A glutamate on a helix of the target, an HMA domain-containing protein, sits in the middle of this binding site, with more acidic residues along the helix and a polar strand beside it. The binder is a nanobody (VHH) of 113 residues.

Target sequence: MLSFLKKSKSANNEIIKLKISGMHCNSCSLNIENELEDLPGVVEANVHYAKSEATINFDPEKVKPAKIKSVIEKLGYQV

Starting binder sequence: QVQLQESGGGLVQPGGSLRLSCAASGTSYYIDRGGWYRQAPGKERELVASIHSDGTTNYAESVEGRFTISRDNVKNTLYLQMNSLKPEDTAMYYCRDRYTKSWGQGTQVTVSS

Predicted starting complex, target first:
């Protein structure tokens, strides 16, 4: 019998908001979102094209804001 | 082990509608972060719609206004309502639980007259 498993978030997660320049379409924001959520330590990334803003929930023991910013920059955007 | 199964694909005429479903089976959890991806022949798989833990949604520009992602946590099912379908929407469609990184096996959507 499988154990009941409720999704849970780490109590020590942090949230940062980043201003992102250079997004030209909604598909840009989805690509950033997808790449960030594949990064170990990122719990959730919500990239708002219209606001030019990303809200990232992450585990600071696994990833630092500098790494998150570098992933966005490697995709061709400014933070 | 979580398994995701897409359904609702098929052959439809331009301008038609389809509703895709993605049911999770063999699991005691529900999908709170999900995405629909598509892959046309010869192209890379692309994310076309996402739904976040707070219920906000994001769409690729090519589908915005035509596609709607939603979820039903009671049925543990992720949906994609596709309206005003175009031949360019022809692809294999995959759902993903973005928390566990799990993929479905895909359902084919073909838009042709």
């Amino acid at each position: 019998m499988l154990s009941f498993l409720k999704k849970s978030k780490s109590a020590n997660n942090e949230i940062i908001k980043l201003k992102i320049s250079g997004m030209h379409c909604n598909s840009c924001s989805l690509n950033i979102e997808n790449e960030l959520e594949d990064l170990p330590g990122v719990v959730e990334a919500n990239v708002h094209y219209a606001k030019s803003e990303a809200t990232i929930n992450f585990d600071p023991e696994k990833v630092k804001p500098a790494k998150i910013k570098s992933v966005i920059e490697k995709l061709g955007y400014q933070v | 082990q979580v398994q995701l199964q897409e359904s609702g694909g098929g052959l439809v005429q331009p301008g038609g509608s389809l509703r895709l479903s993605c049911a999770a089976s063999g699991t005691s959890y529900y999908i709170d972060r999900g995405g629909w991806y598509r892959q046309a022949p010869g192209k890379e798989r692309e994310l076309v719609a996402s739904i976040h833990s707070d219920g906000t949604t994001n769409y690729a520009e090519s589908v915005e206004g035509r596609f709607t992602i939603s979820r039903d946590n009671v049925k543990n099912t992720l949906y994609l309502q596709m309206n005003s379908l175009k031949p360019e929407d022809t692809a294999m469609y995959y759902c993903r639980d973005r928390y566990t990184k799990s993929w479905g096996q895909g359902t084919q959507v073909t838009v042709s007259s």

Numbering is sequential along each chain rather than following an antibody scheme. All structures and effects on binding here are computed, not measured in an experiment.

That central glutamate is the target's E33. In the starting model, binder S50, H52 and N58 in CDR2 hydrogen-bond to it, while binder R33, R96 and R98 form salt bridges along the helix. CDR2 also meets the target's strand at E44 and N46, and CDR1 and CDR3 reach target K7 near the N-terminus. Each trial mutates the binder and compares it with the reference, the best design so far.

## Trial 1: H52R/Y99A

H52R/Y99A: no predicted change in binding. In CDR2, histidine hydrogen-bonds to target E33 and N46. Arginine instead makes a salt bridge with E33, rests against N46 and bonds to the backbone of target V47. In CDR3, alanine gives up the tyrosine's contact with target K7. Neighbouring bonds shift too, with binder S50 releasing E33 and binder N58 gaining target S29. Gains and losses may cancel, and the starting design remains the reference.

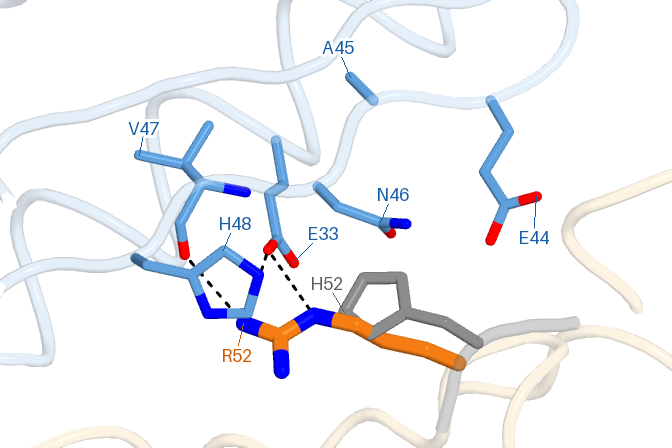
H52R near target E33, N46 and V47, with the old side chain gray, the new one orange and target residues blue. Dashes in these pictures mark polar contacts in a single prediction; the text goes by what most predictions agree on, which may be fewer bonds.

## Trial 2: S53M/Y99F

The S53M/Y99F variant, built from the reference, is predicted to be the weaker binder. It cannot be placed reliably on the target, so its contacts are unknown. Methionine lacks the hydroxyl with which S53 in CDR2 bonds to target E44, and phenylalanine removes the hydroxyl from the ring beside target K7. Either change could matter.

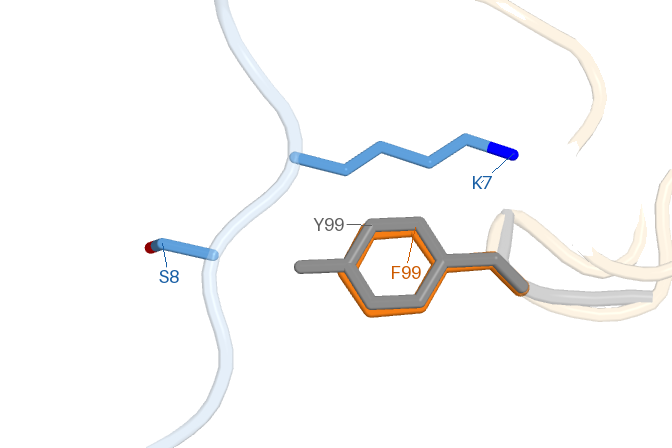
Y99F near target K7 and S8, with the variant laid onto the earlier design's pose.

## Trial 3: S28D/D54L

The S28D/D54L variant's predicted grip on the target is looser than before, and its position is uncertain. S28 in CDR1 only grazes target L5, as D54 in CDR2 does target N46. Such marginal contacts do not explain the decline.

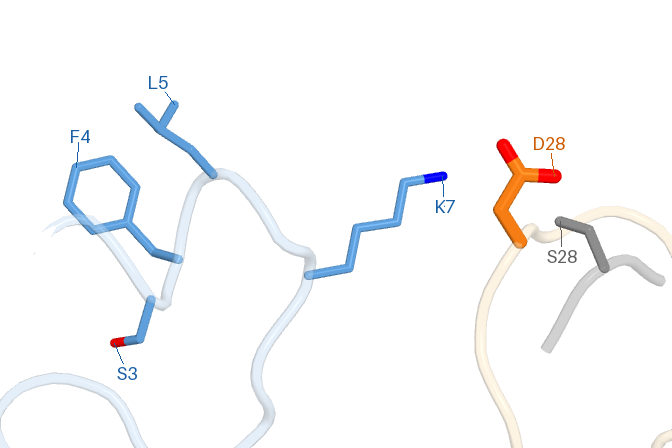
S28D near target S3, F4, L5 and K7.

## Trial 4: Y29A/D97E

The Y29A/D97E variant is expected to bind more weakly than the reference. Alanine removes a CDR1 ring that lies against target K7, while glutamate lengthens a CDR3 residue with no lasting target contact. Lost packing or an altered loop could be responsible, but the model offers no dependable arrangement to check.

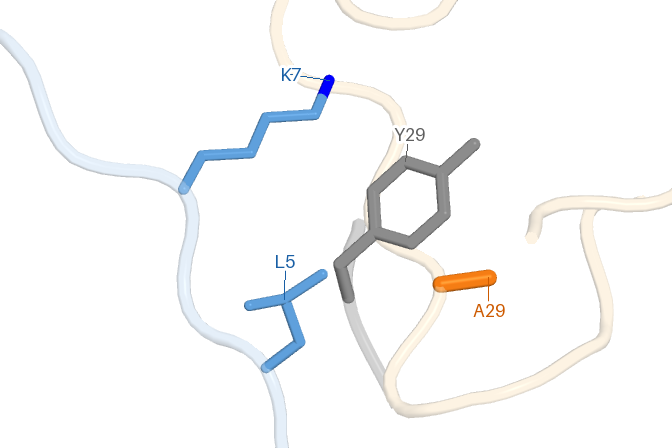
Y29A near target L5 and K7, with the variant laid onto the earlier design's pose.

## Trial 5: S28M/R98T

S28M/R98T: a worse binder by prediction, with no trustworthy placement. S28 is peripheral, but R98 in CDR3 lies against target E33 and forms salt bridges with E33 and E37. Threonine is both neutral and short, so this pair cannot separate charge from reach, or either from the methionine's effect.

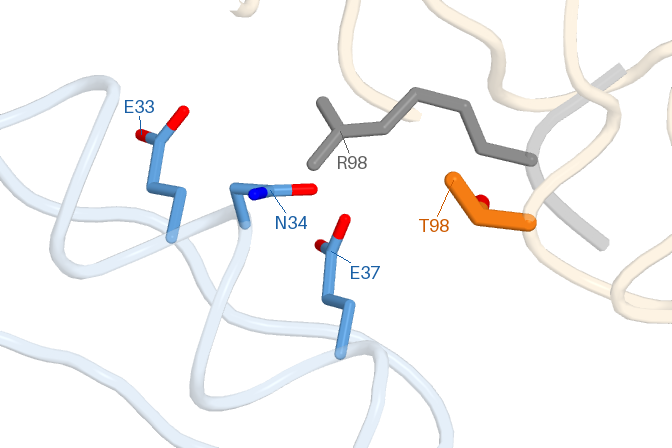
R98T near target E33, N34 and E37.

## Trial 6: T56H/R96K

Built from the reference, T56H/R96K is computed to be the stronger binder. Histidine in CDR2 keeps threonine's hydrogen bond to target N46 and adds ring contact with target H48. Binder D54 gains a bond to N46 as binder N58 loses one. In CDR3, lysine only brushes target D38, where arginine made a salt bridge. The added packing is a plausible source of the gain, though neither mutation is tested alone. Both carry forward into the new reference.

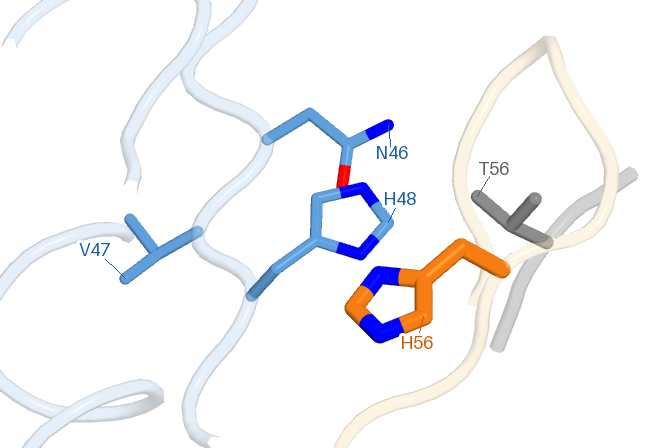
T56H near target N46, V47 and H48.

## Trial 7: R33H/R98W/K101H

The R33H/R98W/K101H variant's modelled grip is tighter than before. In CDR1, H33 loses arginine's salt bridge to target E37 but retains a backbone bond to target V43 and contact with target E44. In CDR3, W98 gives up salt bridges to target E33 and E37 while still leaning on E37. H101 loses lysine's bond to the E37 backbone.

An acidic surface evidently need not be matched charge for charge. Exposed salt bridges compete with water, and rings may cover this patch at less cost, although credit cannot be divided. All three mutations join the reference.

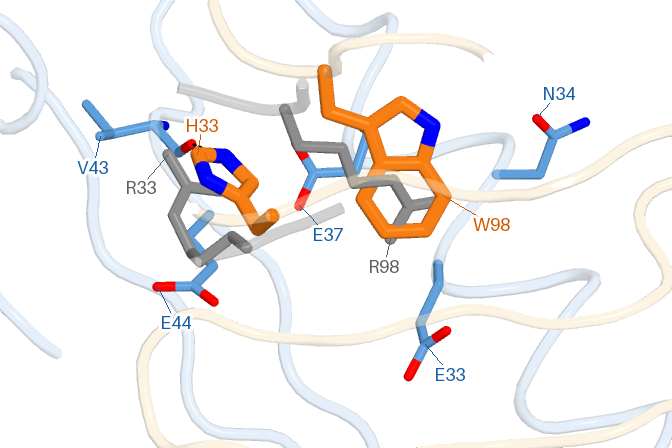
R33H and R98W near target E33, E37, V43 and E44.

## Trial 8: I31F/N58D

The I31F/N58D variant is predicted to bind far more weakly than the reference. Binder N58 sits against target L30 and hydrogen-bonds to target E33 and the V47 backbone. Aspartate keeps the L30 contact, but its side chain cannot donate those bonds and puts negative charge beside E33. Repulsion is a likely contributor. Position 31 in CDR1 makes no lasting target contact with either residue, though an indirect effect is possible.

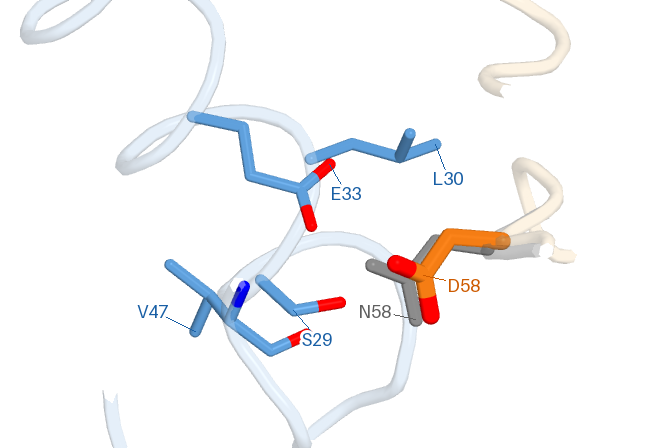
N58D near target S29, L30, E33 and V47.

## Trial 9: I31M/D97Y

I31M/D97Y: a much worse binder in the calculation. Neither position holds onto the target before or after, so contacts do not explain this result. These residues may help shape CDR1 and CDR3.

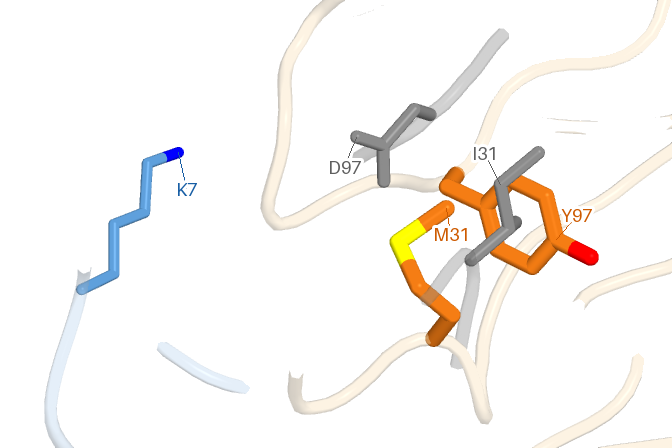
D97Y and I31M, shown with target K7.

## Trial 10: S50N/Y59P

Made from the reference, S50N/Y59P is predicted to be much the weaker binder, and its docking is unresolved. Both changes are in CDR2. Asparagine may be too large where serine bonds to target E33. Y59 only skims target N26, S27 and L30, but proline could distort the backbone next to binder N58.

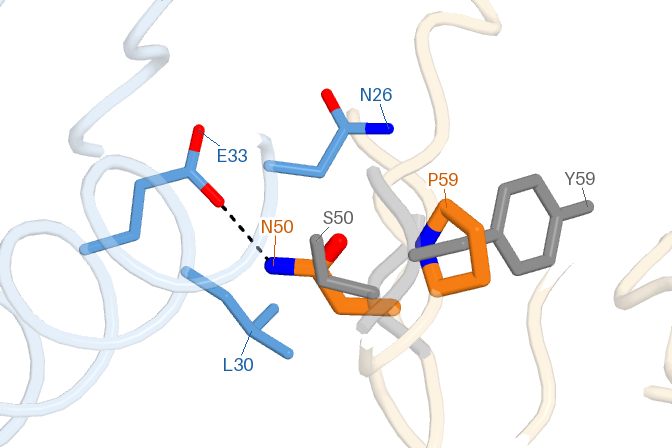
S50N and Y59P near target N26, L30 and E33.

## Trial 11: S50R/H101N

The S50R/H101N variant's computed grip is far looser than before, with no reliable bound arrangement. Arginine could in principle pair with target E33, but is much longer than the serine it replaces. H101 has only glancing contact with target E37 and D38. Together with trial 10, this suggests limited room at binder position 50, though neither trial isolates it.

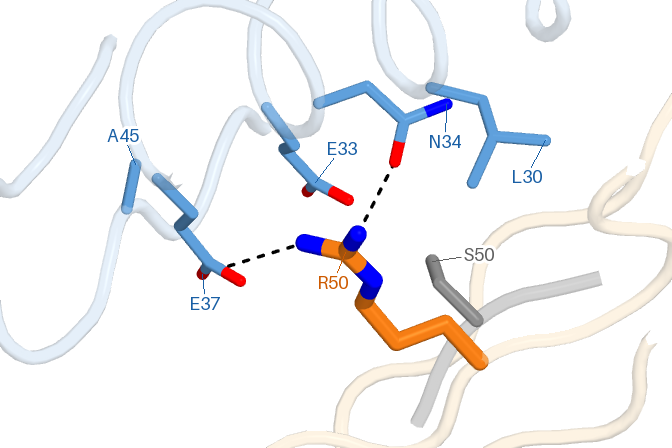
S50R near target L30, E33, N34 and E37.

## Trial 12: D32T/Y59H/Y99L

D32T/Y59H/Y99L is expected to be a far weaker binder than the reference. In the reference, D32 in CDR1 bonds to target S3 and forms a salt bridge with target K7. Y99 lies against K7 and bonds to the target backbone at K6 and K7. Threonine removes the charge and leucine the aromatic ring and hydroxyl, while Y59H alters a marginal contact. The hold on the N-terminus may suffer, but the variant's placement is too uncertain to tell.

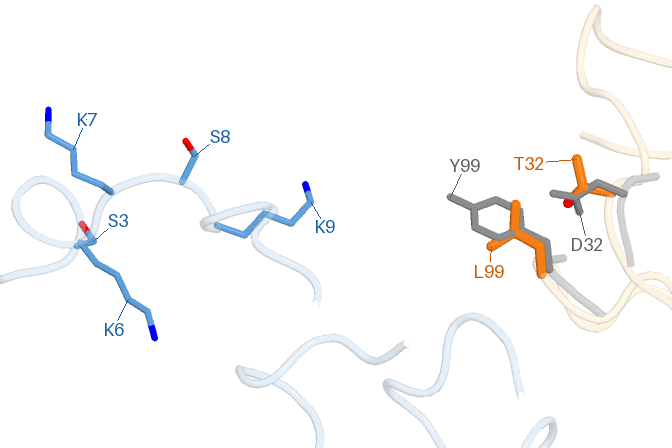
Y99L and D32T near target S3, K6 and K7.

## Trial 13: Y29D/H56T/K96H

Y29D/H56T/K96H: a far worse binder by prediction. The mutations remove a ring touching target K6, the ring against target N46 and H48, and a lysine that in the current reference forms a salt bridge with target D38. With no credible model of the complex, no single loss can be blamed.

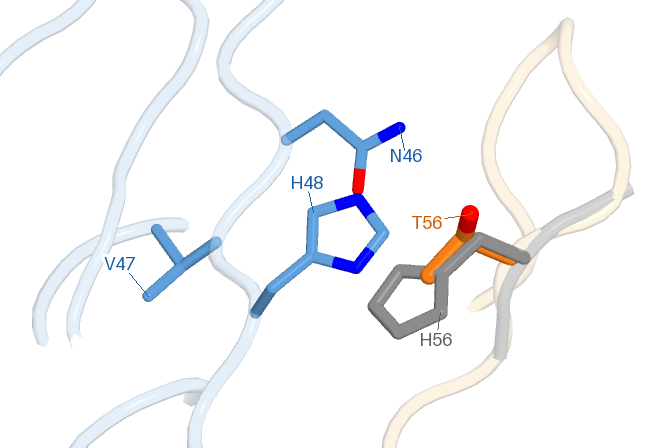
H56T near target N46, V47 and H48, with the variant laid onto the earlier design's pose.

## Trial 14: S28D/H56T

Derived from the reference, S28D/H56T is modelled as the weaker binder. D28 picks up contact with target L2. T56 keeps the hydrogen bond to target N46 but loses the packing against N46 and H48, and binder D54 lets go of N46. This roughly reverses trial 6 and supports a ring at position 56, although S28D also appeared in a weaker variant in trial 3.

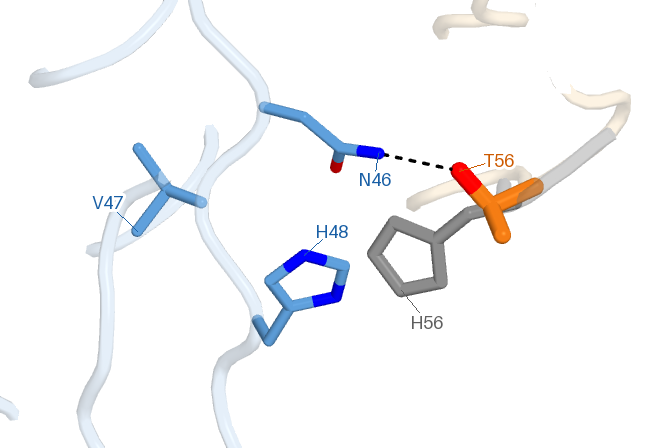
H56T near target N46, V47 and H48.

## Trial 15: S28G/D54E/Y59R

The S28G/D54E/Y59R variant's predicted grip is no tighter or looser than before. G28 just reaches target K7, and R59 skims the same target residues as tyrosine. E54 loses aspartate's bond to target N46, which suggests that bond is dispensable. The reference stays.

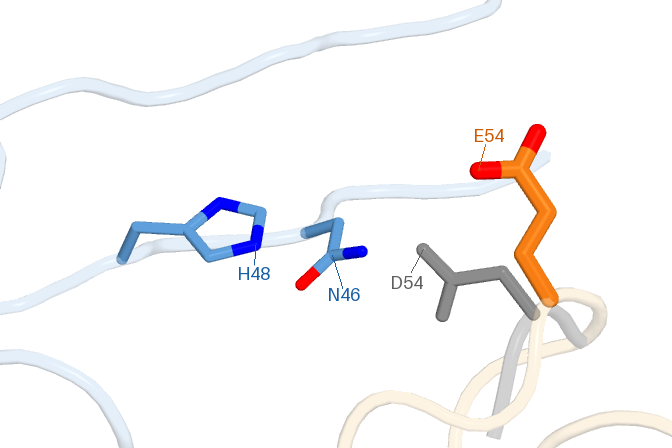
D54E near target N46 and H48.

## Trial 16: K96Y/D97S

K96Y/D97S is computed to bind much more weakly than the reference, without a convincing position on the target. Tyrosine cannot replace lysine's salt bridge to target D38. Serine changes D97, which lacks a stable target contact but has been replaced only in weaker variants. Lost charge pairing and a disturbed CDR3 are both plausible.

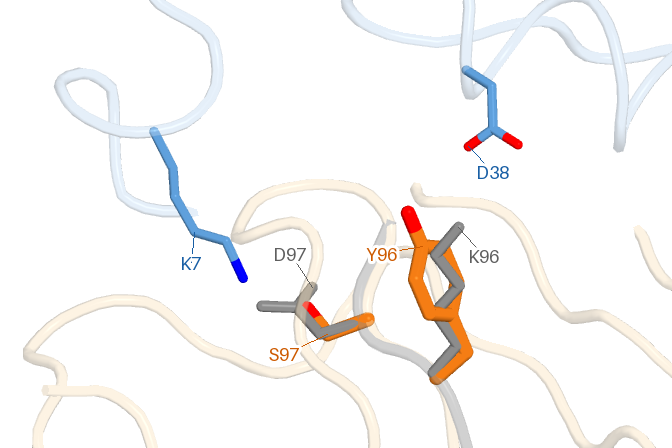
K96Y and D97S with target K7 and D38, the variant laid onto the earlier design's pose.

## Trial 17: D32E/D54E/N58R

D32E/D54E/N58R: a much worse predicted binder, whose contacts cannot be established. D54E was tolerated in trial 15, so suspicion falls on the others. Glutamate lengthens the acid paired with target K7, and arginine may overfill asparagine's place between target L30, E33 and V47. Variants with either charge at position 58 have now fared poorly.

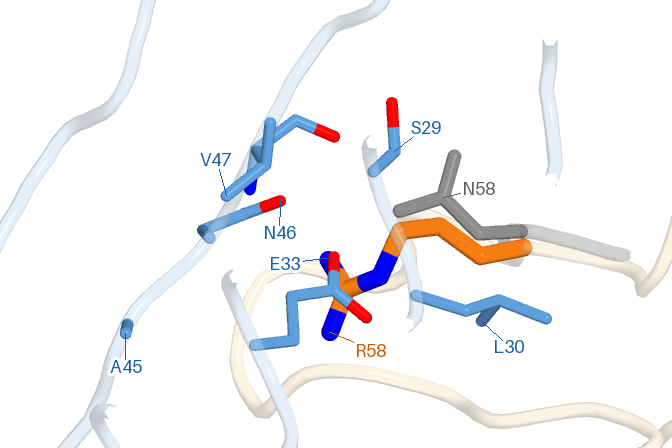
N58R near target L30, E33, N46 and V47.

## Trial 18: S28Y/D54F

Built on the reference, S28Y/D54F is expected to be the weaker binder. Neither ring finds a lasting partner on the target, and F54 loses the bond to target N46. That loss was tolerated in trial 15, so the contacts give no clear explanation.

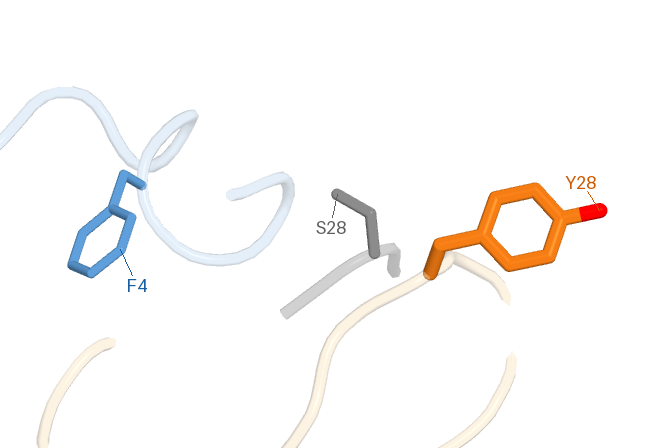
S28Y, shown with target F4.

## Trial 19: S53R/T100R

The S53R/T100R variant's modelled grip is tighter than before. R53 keeps its backbone hydrogen bond to target E44 and trades serine's side-chain bond for packing against that glutamate. Binder H33 gains a bond to target E37, and binder H52 one to E44. Position 100 in CDR3 has no persistent target contact before or after. Neither arginine forms a salt bridge, so the gain may reflect better seating or general attraction to an acidic surface. Both mutations are kept.

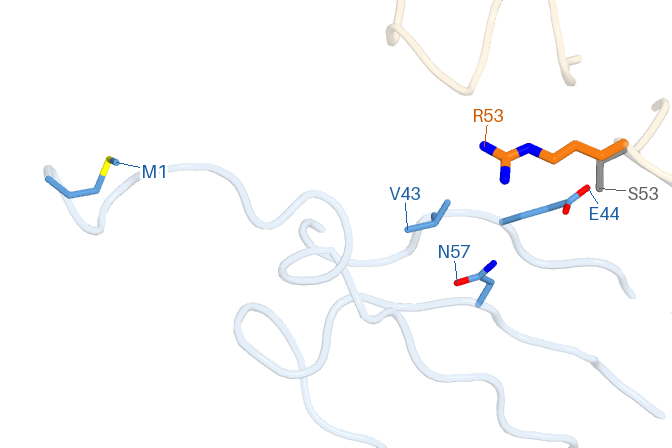
S53R near target V43, E44 and N57.

## What the target wants

The best design carries R33H/S53R/T56H/R96K/R98W/T100R/K101H. It is predicted to bind far better than the start, with moderate confidence in the modelled interface.

Final binder sequence: QVQLQESGGGLVQPGGSLRLSCAASGTSYYIDHGGWYRQAPGKERELVASIHRDGHTNYAESVEGRFTISRDNVKNTLYLQMNSLKPEDTAMYYCKDWYRHSWGQGTQVTVSS

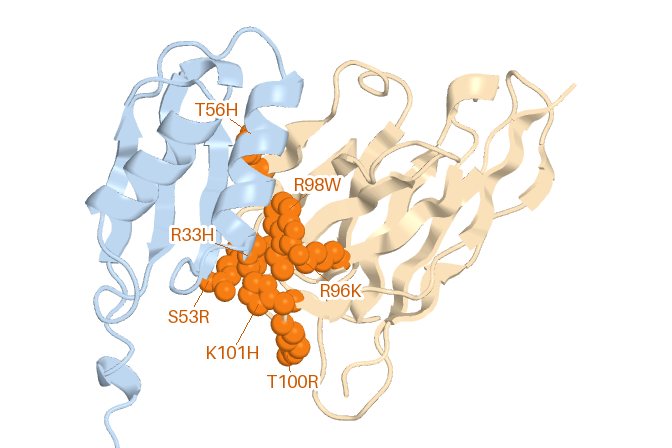
The final complex, with the target pale blue, the binder pale orange and side chains that differ from the start as orange spheres.

The predictions favor compact, neutral hydrogen-bond donors around target E33, supplied by binder S50, H52 and N58, although arginine was tolerated at 52. Along the target's strand, they favor a polar ring at binder position 56, against N46 and H48, and accommodate arginine at 53 beside E44. Around target E37 they favor the rings of binder H33 and W98, while target D38 appears to suit a positive partner at 96. Binder framework residues Y37, L47, E61 and E64, never varied, complete the interface at target N34, L30, S27 and N26.

The same predictions argue against an acid at binder position 58, larger side chains at 50 or 58, and bulky hydrophobic residues at 54. They also urge caution at 31 and 97, despite the lack of direct contact, and at 32. Because mutations always came in groups, each of these preferences remains an inference.